# Editing a minibinder against BUD23

The target sequence comes from BUD23, an rRNA methyltransferase and ribosome maturation factor: MKPIISCSSQSICCFFSVVHSRMIEIQTQMSERAVELLNLPEGQPCFLLDVGCGSGLSGDYLSEEGHYWVGVDISNAMLDVALDREVEGDLLLGDMGQGMPFRPGTFDGCIR

The starting design is a 64-residue minibinder: QFRRLEIGIDSARELLDIAAEVRRAGERSEGDEDVLRRAARILRLASADDVPPGQTFTLYLRVR

Structure prediction before any mutation:
């Protein structure tokens, strides 16, 4: 996300770096909270769905915790970023607002 | 590396049958077999009513 502010070019570069780092930290904290609410078995790999996965930041956390995941996003541009970042999960381009194409029980949990 | 698949709801049923055969064999994942097993997990659709007719999905499967 790009901030809308009026400042010098050097100030903008520093501000953008700080905002970018803070956004990653926030996304990681949100992912940690979401996984905690799933109450998954400790130390056991699970198969998880990440709805609205974006560029894969929440997926990075899921992979770090040892889980397998599928990320779904409607934005081709966001998934292109995730592909370039070589995320560990599988990715699905689709509009989940039209319904989920998964049967009940396919995933052990779902975030977002 | 990713393998790109364009899948429709009718194709998903055929993939699920194949994946069931692979899972019944209890085989370890290696390359293409691992990709097929993961695709089958992803393509367990709840029903055709949850997906508009003629809609397809683009799936990017992580491959080693």
């Amino acid at each position: 996300m790009k901030p809308i502010i009026s400042c010098s070019s050097q100030s903008i570069c520093c501000f953008f770096s700080v905002v970018h780092s803070r956004m990653i930290e926030i996304q990681t904290q949100m992912s940690e909270r979401a996984v905690e609410l799933l109450n998954l078995p400790e130390g056991q790999p699970c198969f998880l769905l990440d709805v609205g996965c974006g560029s894969g930041l929440s997926g990075d956390y899921l992979s770090e915790e040892g889980h397998y995941w599928v990320g779904v996003d409607i934005s081709n541009a966001m998934l292109d970023v995730a592909l370039d970042r070589e995320v560990e999960g599988d990715l699905l381009l689709g509009d989940m607002g039209q319904g989920m194409p998964f049967r009940p029980g396919t995933f052990d949990g779902c975030i977002r | 590396q990713f393998r790109r698949l364009e899948i429709g709801i009718d194709s998903a049923r055929e993939l699920l049958d194949i994946a069931a055969e692979v899972r019944r064999a209890g085989e370890r994942s290696e390359g293409d077999e691992d990709v097929l097993r993961r695709a089958a997990r992803i393509l367990r659709l709840a029903s055709a009513d949850d997906v508009p007719p003629g809609q397809t999905f683009t799936l990017y499967l992580r491959v080693r």

The target site combines hydrophobic strand residues (Phe47, Tyr68, Leu91 to Leu93) with helical Leu83 and loops that include Glu86 to Gly89 and Gly99 to Arg103. Nearby are the target's Asp90, Thr106 and Asp108.

Every structure and outcome here is computed, with no experiment behind it. Each round edits the best design so far, called the parent, and is judged against it.

## Round 1: p.Phe2Leu/p.Arg44Leu

Binder Phe2 sits in the first strand and Arg44 in the second helix. Their contacts are unknown, because the starting design cannot be placed reliably. What does p.Phe2Leu/p.Arg44Leu do to binding?

Prediction: It impairs binding, so the parent stays. Placement remains uncertain, and losing the aromatic ring cannot be separated from losing the charge.

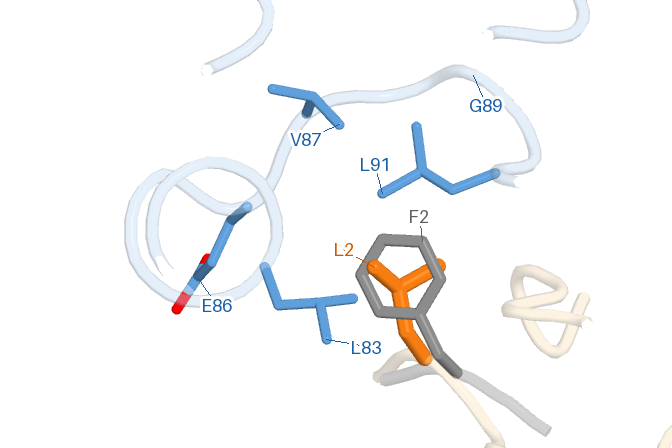
The p.Phe2Leu edit, with the old side chain gray, the new one orange, and target residues including Leu83, Val87 and Leu91 blue. Here and below, any dashes link polar atoms that lie close in one sampled model; a bond that most other predictions lack is treated as absent in the text.

## Round 2: p.Leu61Pro

Binder Leu61 lies in the second strand, its partners likewise unknown. Would you expect p.Leu61Pro to destabilise the complex?

Prediction: Yes, the complex is likely destabilised, and the edit is dropped. There is still no trustworthy pose, but proline lacks a backbone amide hydrogen and may disrupt strand pairing.

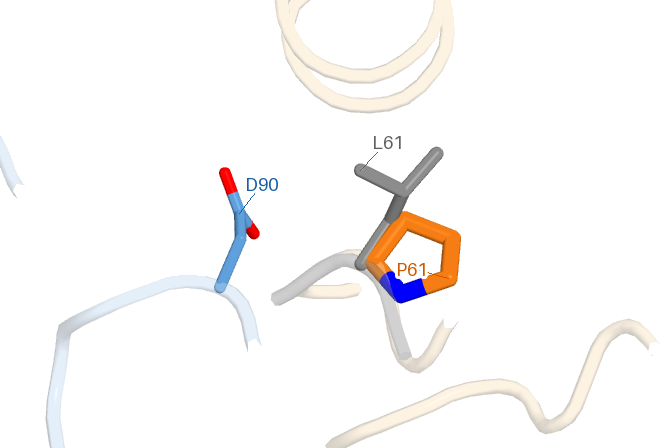
The p.Leu61Pro edit beside target Asp90.

## Round 3: p.Glu30Phe

Binder Glu30 is a loop residue with no assignable contacts. Would the p.Glu30Phe variant lose its grip on the target?

Prediction: No, its grip would tighten, making it the new parent. The binder now adopts a credible pose, with Phe30 against target Tyr68. An aromatic ring probably suits that surface better than a carboxylate.

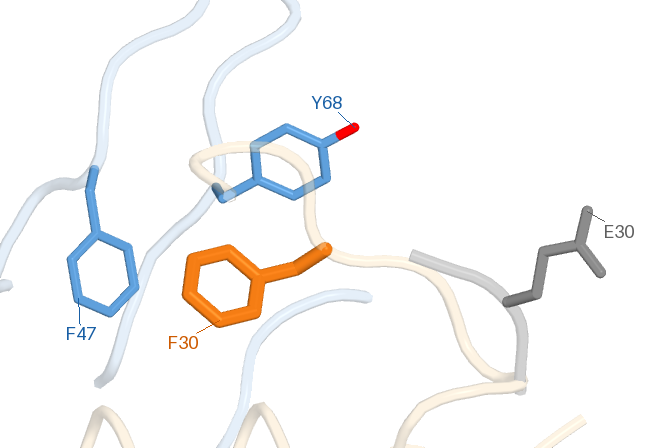
The p.Glu30Phe edit with target Phe47 and Tyr68.

## Round 4: p.Ser47Tyr/p.Asp50Met

Binder Ser47, in the second helix, makes no lasting target contact, while loop residue Asp50 just grazes target Arg103. How does p.Ser47Tyr/p.Asp50Met affect binding?

Prediction: It weakens binding, and the pair is discarded. The pose becomes uncertain again. Added bulk at 47 or a lost negative charge near target Arg103 could be responsible.

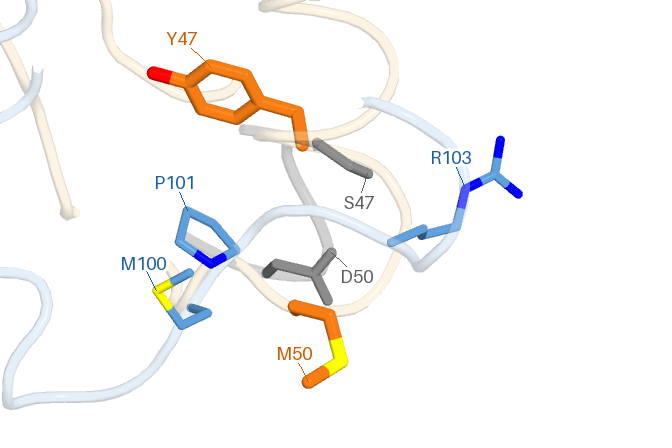
The p.Ser47Tyr/p.Asp50Met edits with target Met100, Pro101 and Arg103.

## Round 5: p.Ala39Tyr

Binder Ala39, in the second helix, has no consistent target partner. Is p.Ala39Tyr likely to destabilise the complex?

Prediction: No, the complex is likely stabilised, and the edit is kept. Tyr39 has no consistent partner either, although binder Ala20 now meets target Thr106. Any benefit seems indirect, perhaps through how the helices settle.

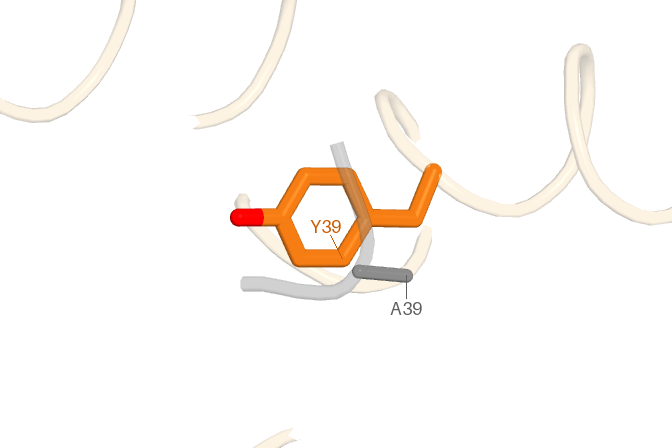
The p.Ala39Tyr edit, with no target residue close enough to draw.

## Round 6: p.Arg28Phe

Binder Arg28, in a loop, rests against target Tyr68 and hydrogen-bonds to it through its own backbone. Would p.Arg28Phe loosen the binder's grip?

Prediction: Yes, its grip would loosen, so Arg28 stays. Phe28 holds no steady contact, though binder Phe2 gains one with target Glu86. Losing the attachment to target Tyr68 probably outweighs that gain.

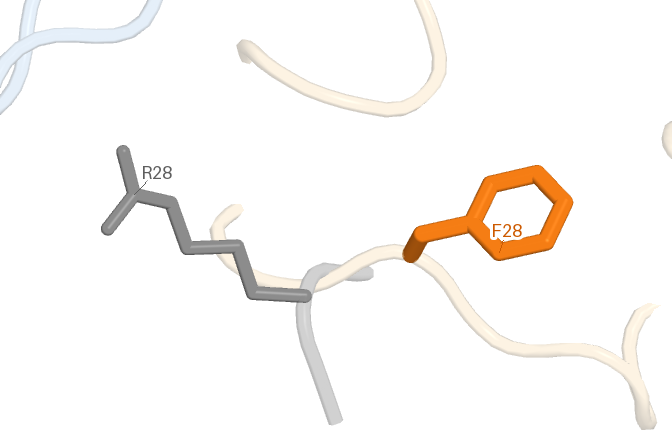
The p.Arg28Phe edit, with no target residue within drawing range.

## Round 7: p.Gln55Glu

Binder Gln55 occupies a loop and does not regularly touch the target. What does p.Gln55Glu do to binding?

Prediction: It leaves binding about the same, and the parent stands. Glu55 is similarly unengaged, so its added charge presumably has little to act on.

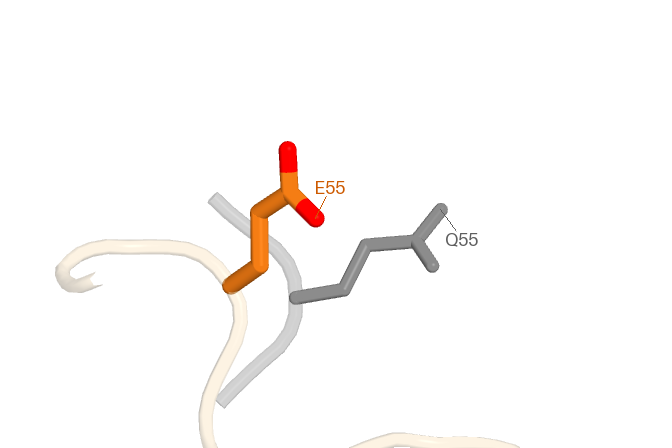
The p.Gln55Glu edit, with no target residue near enough to show.

## Round 8: p.Phe2His/p.Asp34Ser

In the binder's first strand, Phe2 lies against target Leu83 and Val87. Asp34, in its second helix, has no stable target contact. Would you expect p.Phe2His/p.Asp34Ser to destabilise the complex?

Prediction: No, stability likely improves, and both edits carry forward. His2 keeps the packing and adds hydrogen bonds to the target backbone at Val87 and Gly89, while Ser34 stays unengaged. Binder Arg24 and Arg62 gain contact with target Phe47 and Glu88 respectively, as binder Ala20 leaves target Thr106. Histidine's polar ring plausibly suits this loop, though neither edit is tested alone.

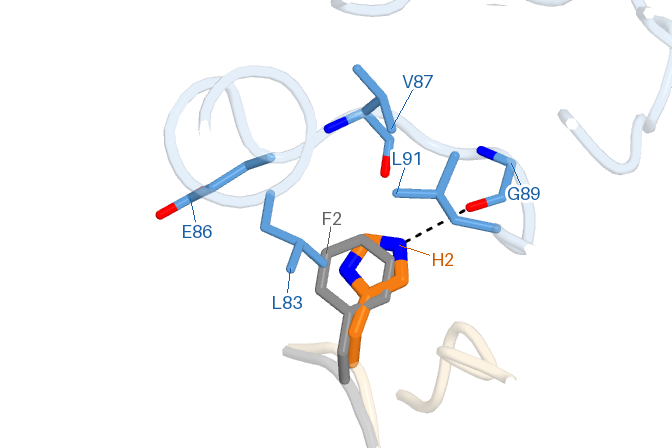
The p.Phe2His edit with target Leu83, Val87 and Gly89.

## Round 9: p.His2Tyr/p.Glu33Arg

Binder His2 touches target Leu83 and Val87 and bonds to the backbone of Val87 and Gly89. Binder Glu33, in the second helix, has no regular partner. Would the p.His2Tyr/p.Glu33Arg variant lose grip?

Prediction: Yes, its grip would loosen greatly, and the parent is retained. Tyr2 contacts target Leu83 and Glu86 and keeps the Val87 bond but not the Gly89 bond. Arg33 finds no partner. Elsewhere, binder Glu14, Leu16 and Gln55 lose their respective links to target Arg103, Pro101 and Gly99. The larger ring may shift the binder, although the charge reversal could also contribute.

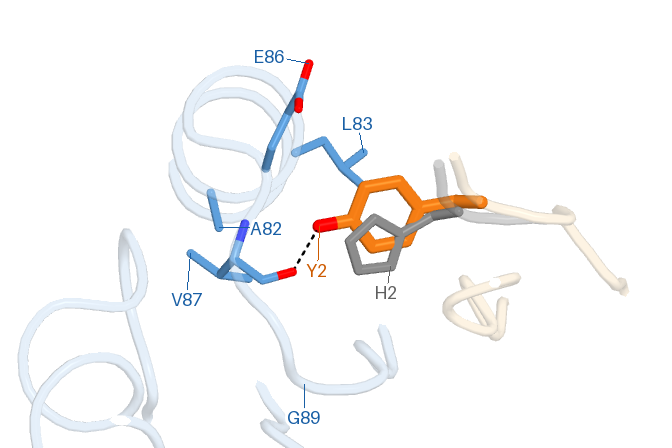
The p.His2Tyr edit with target Leu83, Glu86, Val87 and Gly89.

## Round 10: p.His2Leu/p.Phe57Asp

Binder His2 engages target Leu83, Val87 and Gly89. Phe57, in the binder's second strand, covers target Leu92, Gly99, Met100 and Pro101. How does p.His2Leu/p.Phe57Asp change binding?

Prediction: It severely impairs binding, and neither edit is kept. No reliable pose remains. Leucine's side chain cannot hydrogen-bond, and aspartate brings charge to a largely nonpolar patch, so either could do the damage.

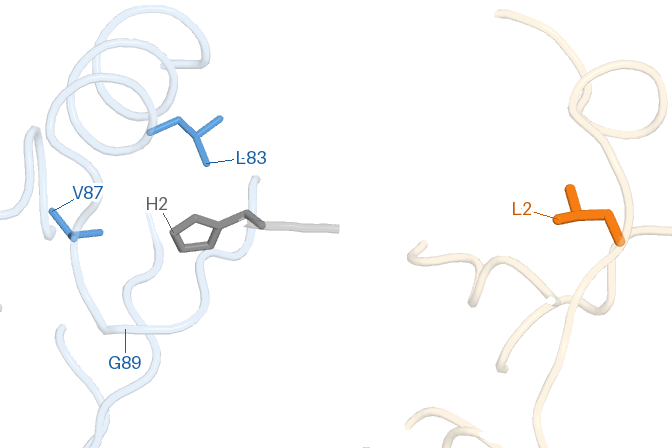
The p.His2Leu edit with target Leu83, Val87 and Gly89.

## Round 11: p.Ser29Arg/p.Asp49Leu

Binder Ser29 and Asp49 are loop residues without persistent target contacts. Should p.Ser29Arg/p.Asp49Leu destabilise the complex?

Prediction: No, the complex is likely far more stable, and this becomes the parent. The binder takes a different pose, in which Leu49 presses against target Phe102 and its backbone hydrogen-bonds to target Arg103. Arg29 has no persistent contact. Leucine meeting an aromatic ring is an appealing explanation, but the paired edits and changed pose prevent giving it sole credit.

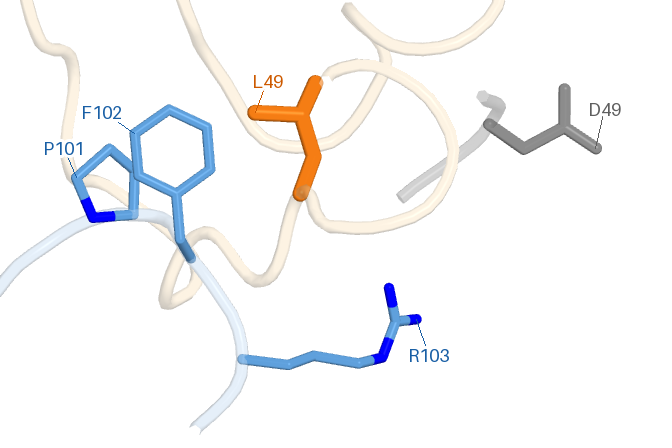
The p.Asp49Leu edit with target Pro101, Phe102 and Arg103.

## Round 12: p.Arg41Ile

Binder Arg41, in the second helix, forms a salt bridge with target Asp90. Would p.Arg41Ile cost the binder its grip?

Prediction: No, its grip stays about the same, and the parent is unchanged. Ile41 nestles against target Phe47 and Tyr68. Binder His2 trades its packing with target Leu83 and Val87 and its Gly89 bond for contacts with Glu86, while binder Arg4 reaches target Leu83. New hydrophobic packing may offset the lost salt bridge.

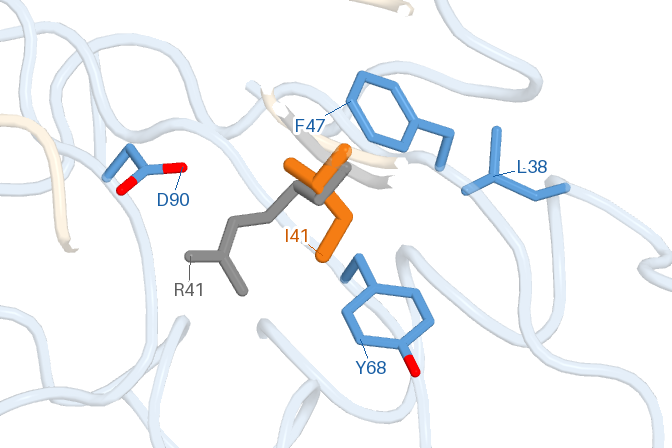
The p.Arg41Ile edit with target Phe47, Tyr68 and Asp90.

## Round 13: p.Arg23Trp

Binder Arg23, in the first helix, makes no sustained target contact. What does p.Arg23Trp do to binding?

Prediction: It leaves binding essentially unchanged and is not adopted. Trp23 also goes without a partner, while binder Leu45 shifts from target Phe102 to Asp90. A large ring probably adds little unless it engages the target.

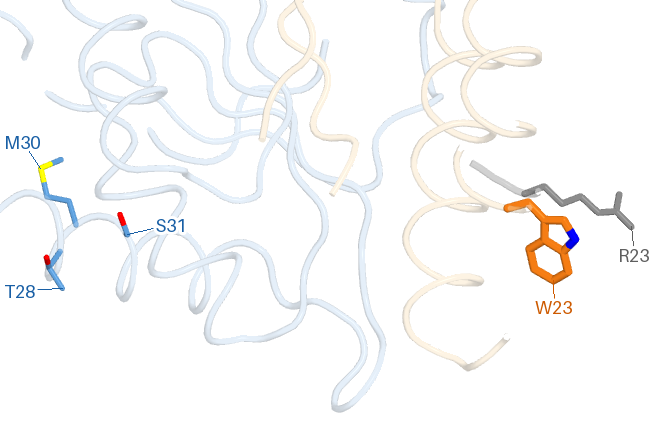
The p.Arg23Trp edit with target Thr28, Met30 and Ser31.

## Round 14: p.Tyr39Glu/p.Leu59Ser

Binder Tyr39, in the second helix, has no steady partner, whereas Leu59, in the second strand, sits against target Leu92. Would you expect p.Tyr39Glu/p.Leu59Ser to destabilise the complex?

Prediction: Yes, it is likely destabilised by a wide margin, so the parent stays. The variant cannot be placed with confidence. Serine probably forfeits the hydrophobic contact, and glutamate may undo the indirect benefit of Tyr39.

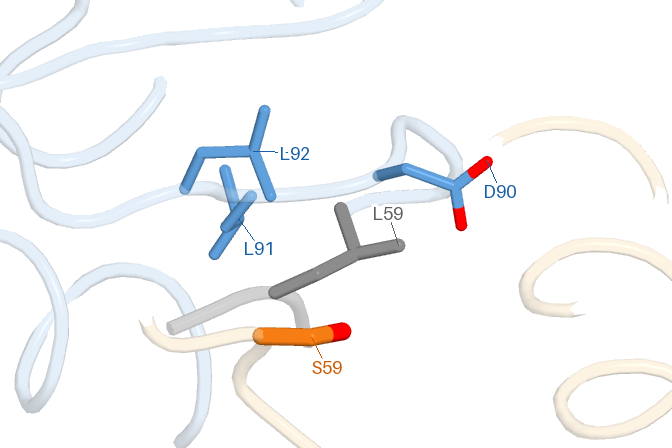
The p.Leu59Ser edit with target Asp90, Leu91 and Leu92.

## Round 15: p.Leu45Glu

Binder Leu45, in the second helix, contacts target Phe47 and Phe102. Would the p.Leu45Glu variant lose grip?

Prediction: Yes, its grip would loosen sharply, and Leu45 is retained. The pose changes, leaving Glu45 without a lasting contact. Burying a carboxylate against these aromatic rings is probably too costly.

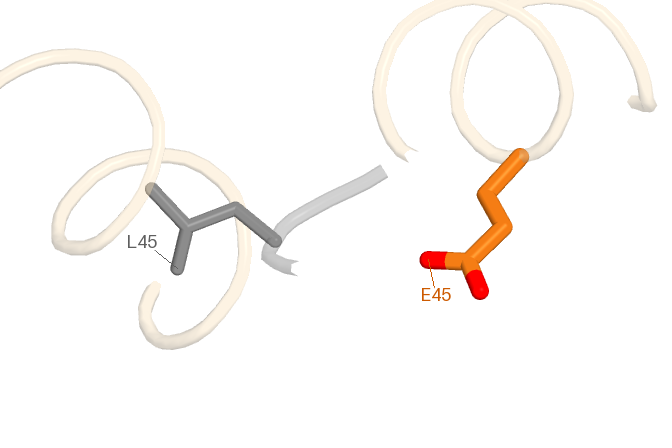
The p.Leu45Glu edit, with no target residue close enough to draw.

## Round 16: p.Val51Phe

Binder Val51, in a loop, leans on target Pro101. How does p.Val51Phe affect binding?

Prediction: It greatly impairs binding, and the edit is dropped. No dependable pose emerges to explain why. Both side chains are hydrophobic, so size or shape is the likely problem.

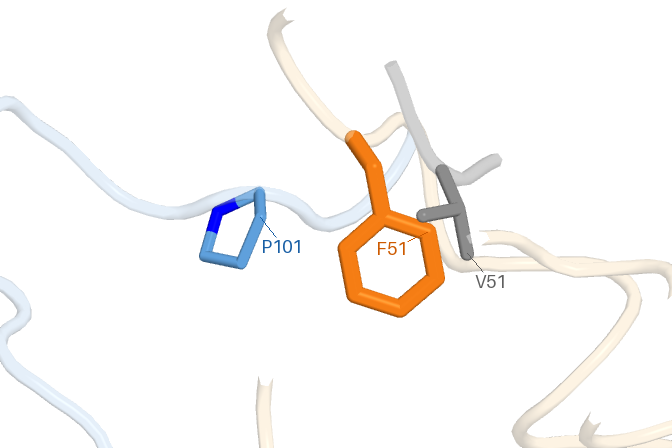
The p.Val51Phe edit beside target Pro101.

## The resulting design

The best design comes from round 11 and is predicted to bind far better than the start, with a confidently modelled interface. It carries p.Phe2His/p.Ser29Arg/p.Glu30Phe/p.Asp34Ser/p.Ala39Tyr/p.Asp49Leu.

Its sequence is: QHRRLEIGIDSARELLDIAAEVRRAGERRFGDESVLRRYARILRLASALDVPPGQTFTLYLRVR

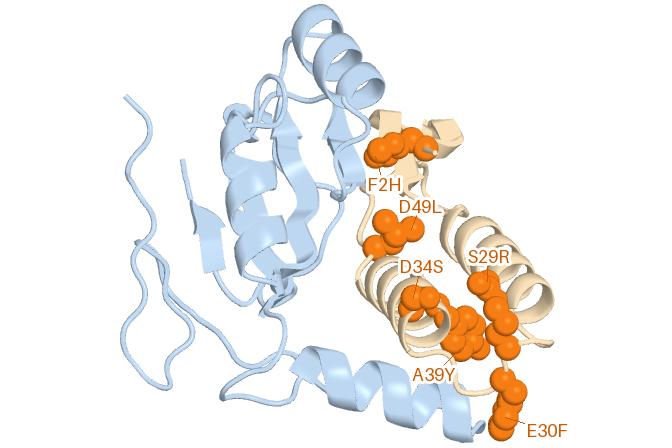
The final complex, with the target pale blue, the binder pale orange and side chains that differ from the start as orange spheres.

## What this target wants from a binder

The predictions favor hydrophobic side chains over target Phe47, Leu92, Pro101 and Phe102. Binder Leu45, Leu49, Val51 and Leu59 supply modest aliphatic groups there, and Phe57 adds a ring. Backbone hydrogen bonds frame this patch: binder Thr58 and Tyr60 pair with target Leu93 and Leu91, while binder residues 47 to 50 hold the target loop at Pro101 and Arg103.

Around it, the models favor side chains that can both pack and bond. Binder His2 and Arg62 reach the backbone of the target's Glu86 to Gly89 loop. Binder Arg44 and Arg41 form salt bridges with target Asp108 and Asp90, though isoleucine does about as well at 41.

The predictions disfavor glutamate at binder position 45, a bulky ring at 51 and, in earlier parents, phenylalanine at 28 or proline at 61. Paired edits also caution against polar residues at 57 and 59, and against leucine or tyrosine at 2. Finally, recheck contacts whenever the pose moves: binder Phe30 improves predicted binding when introduced, yet is absent from the final interface.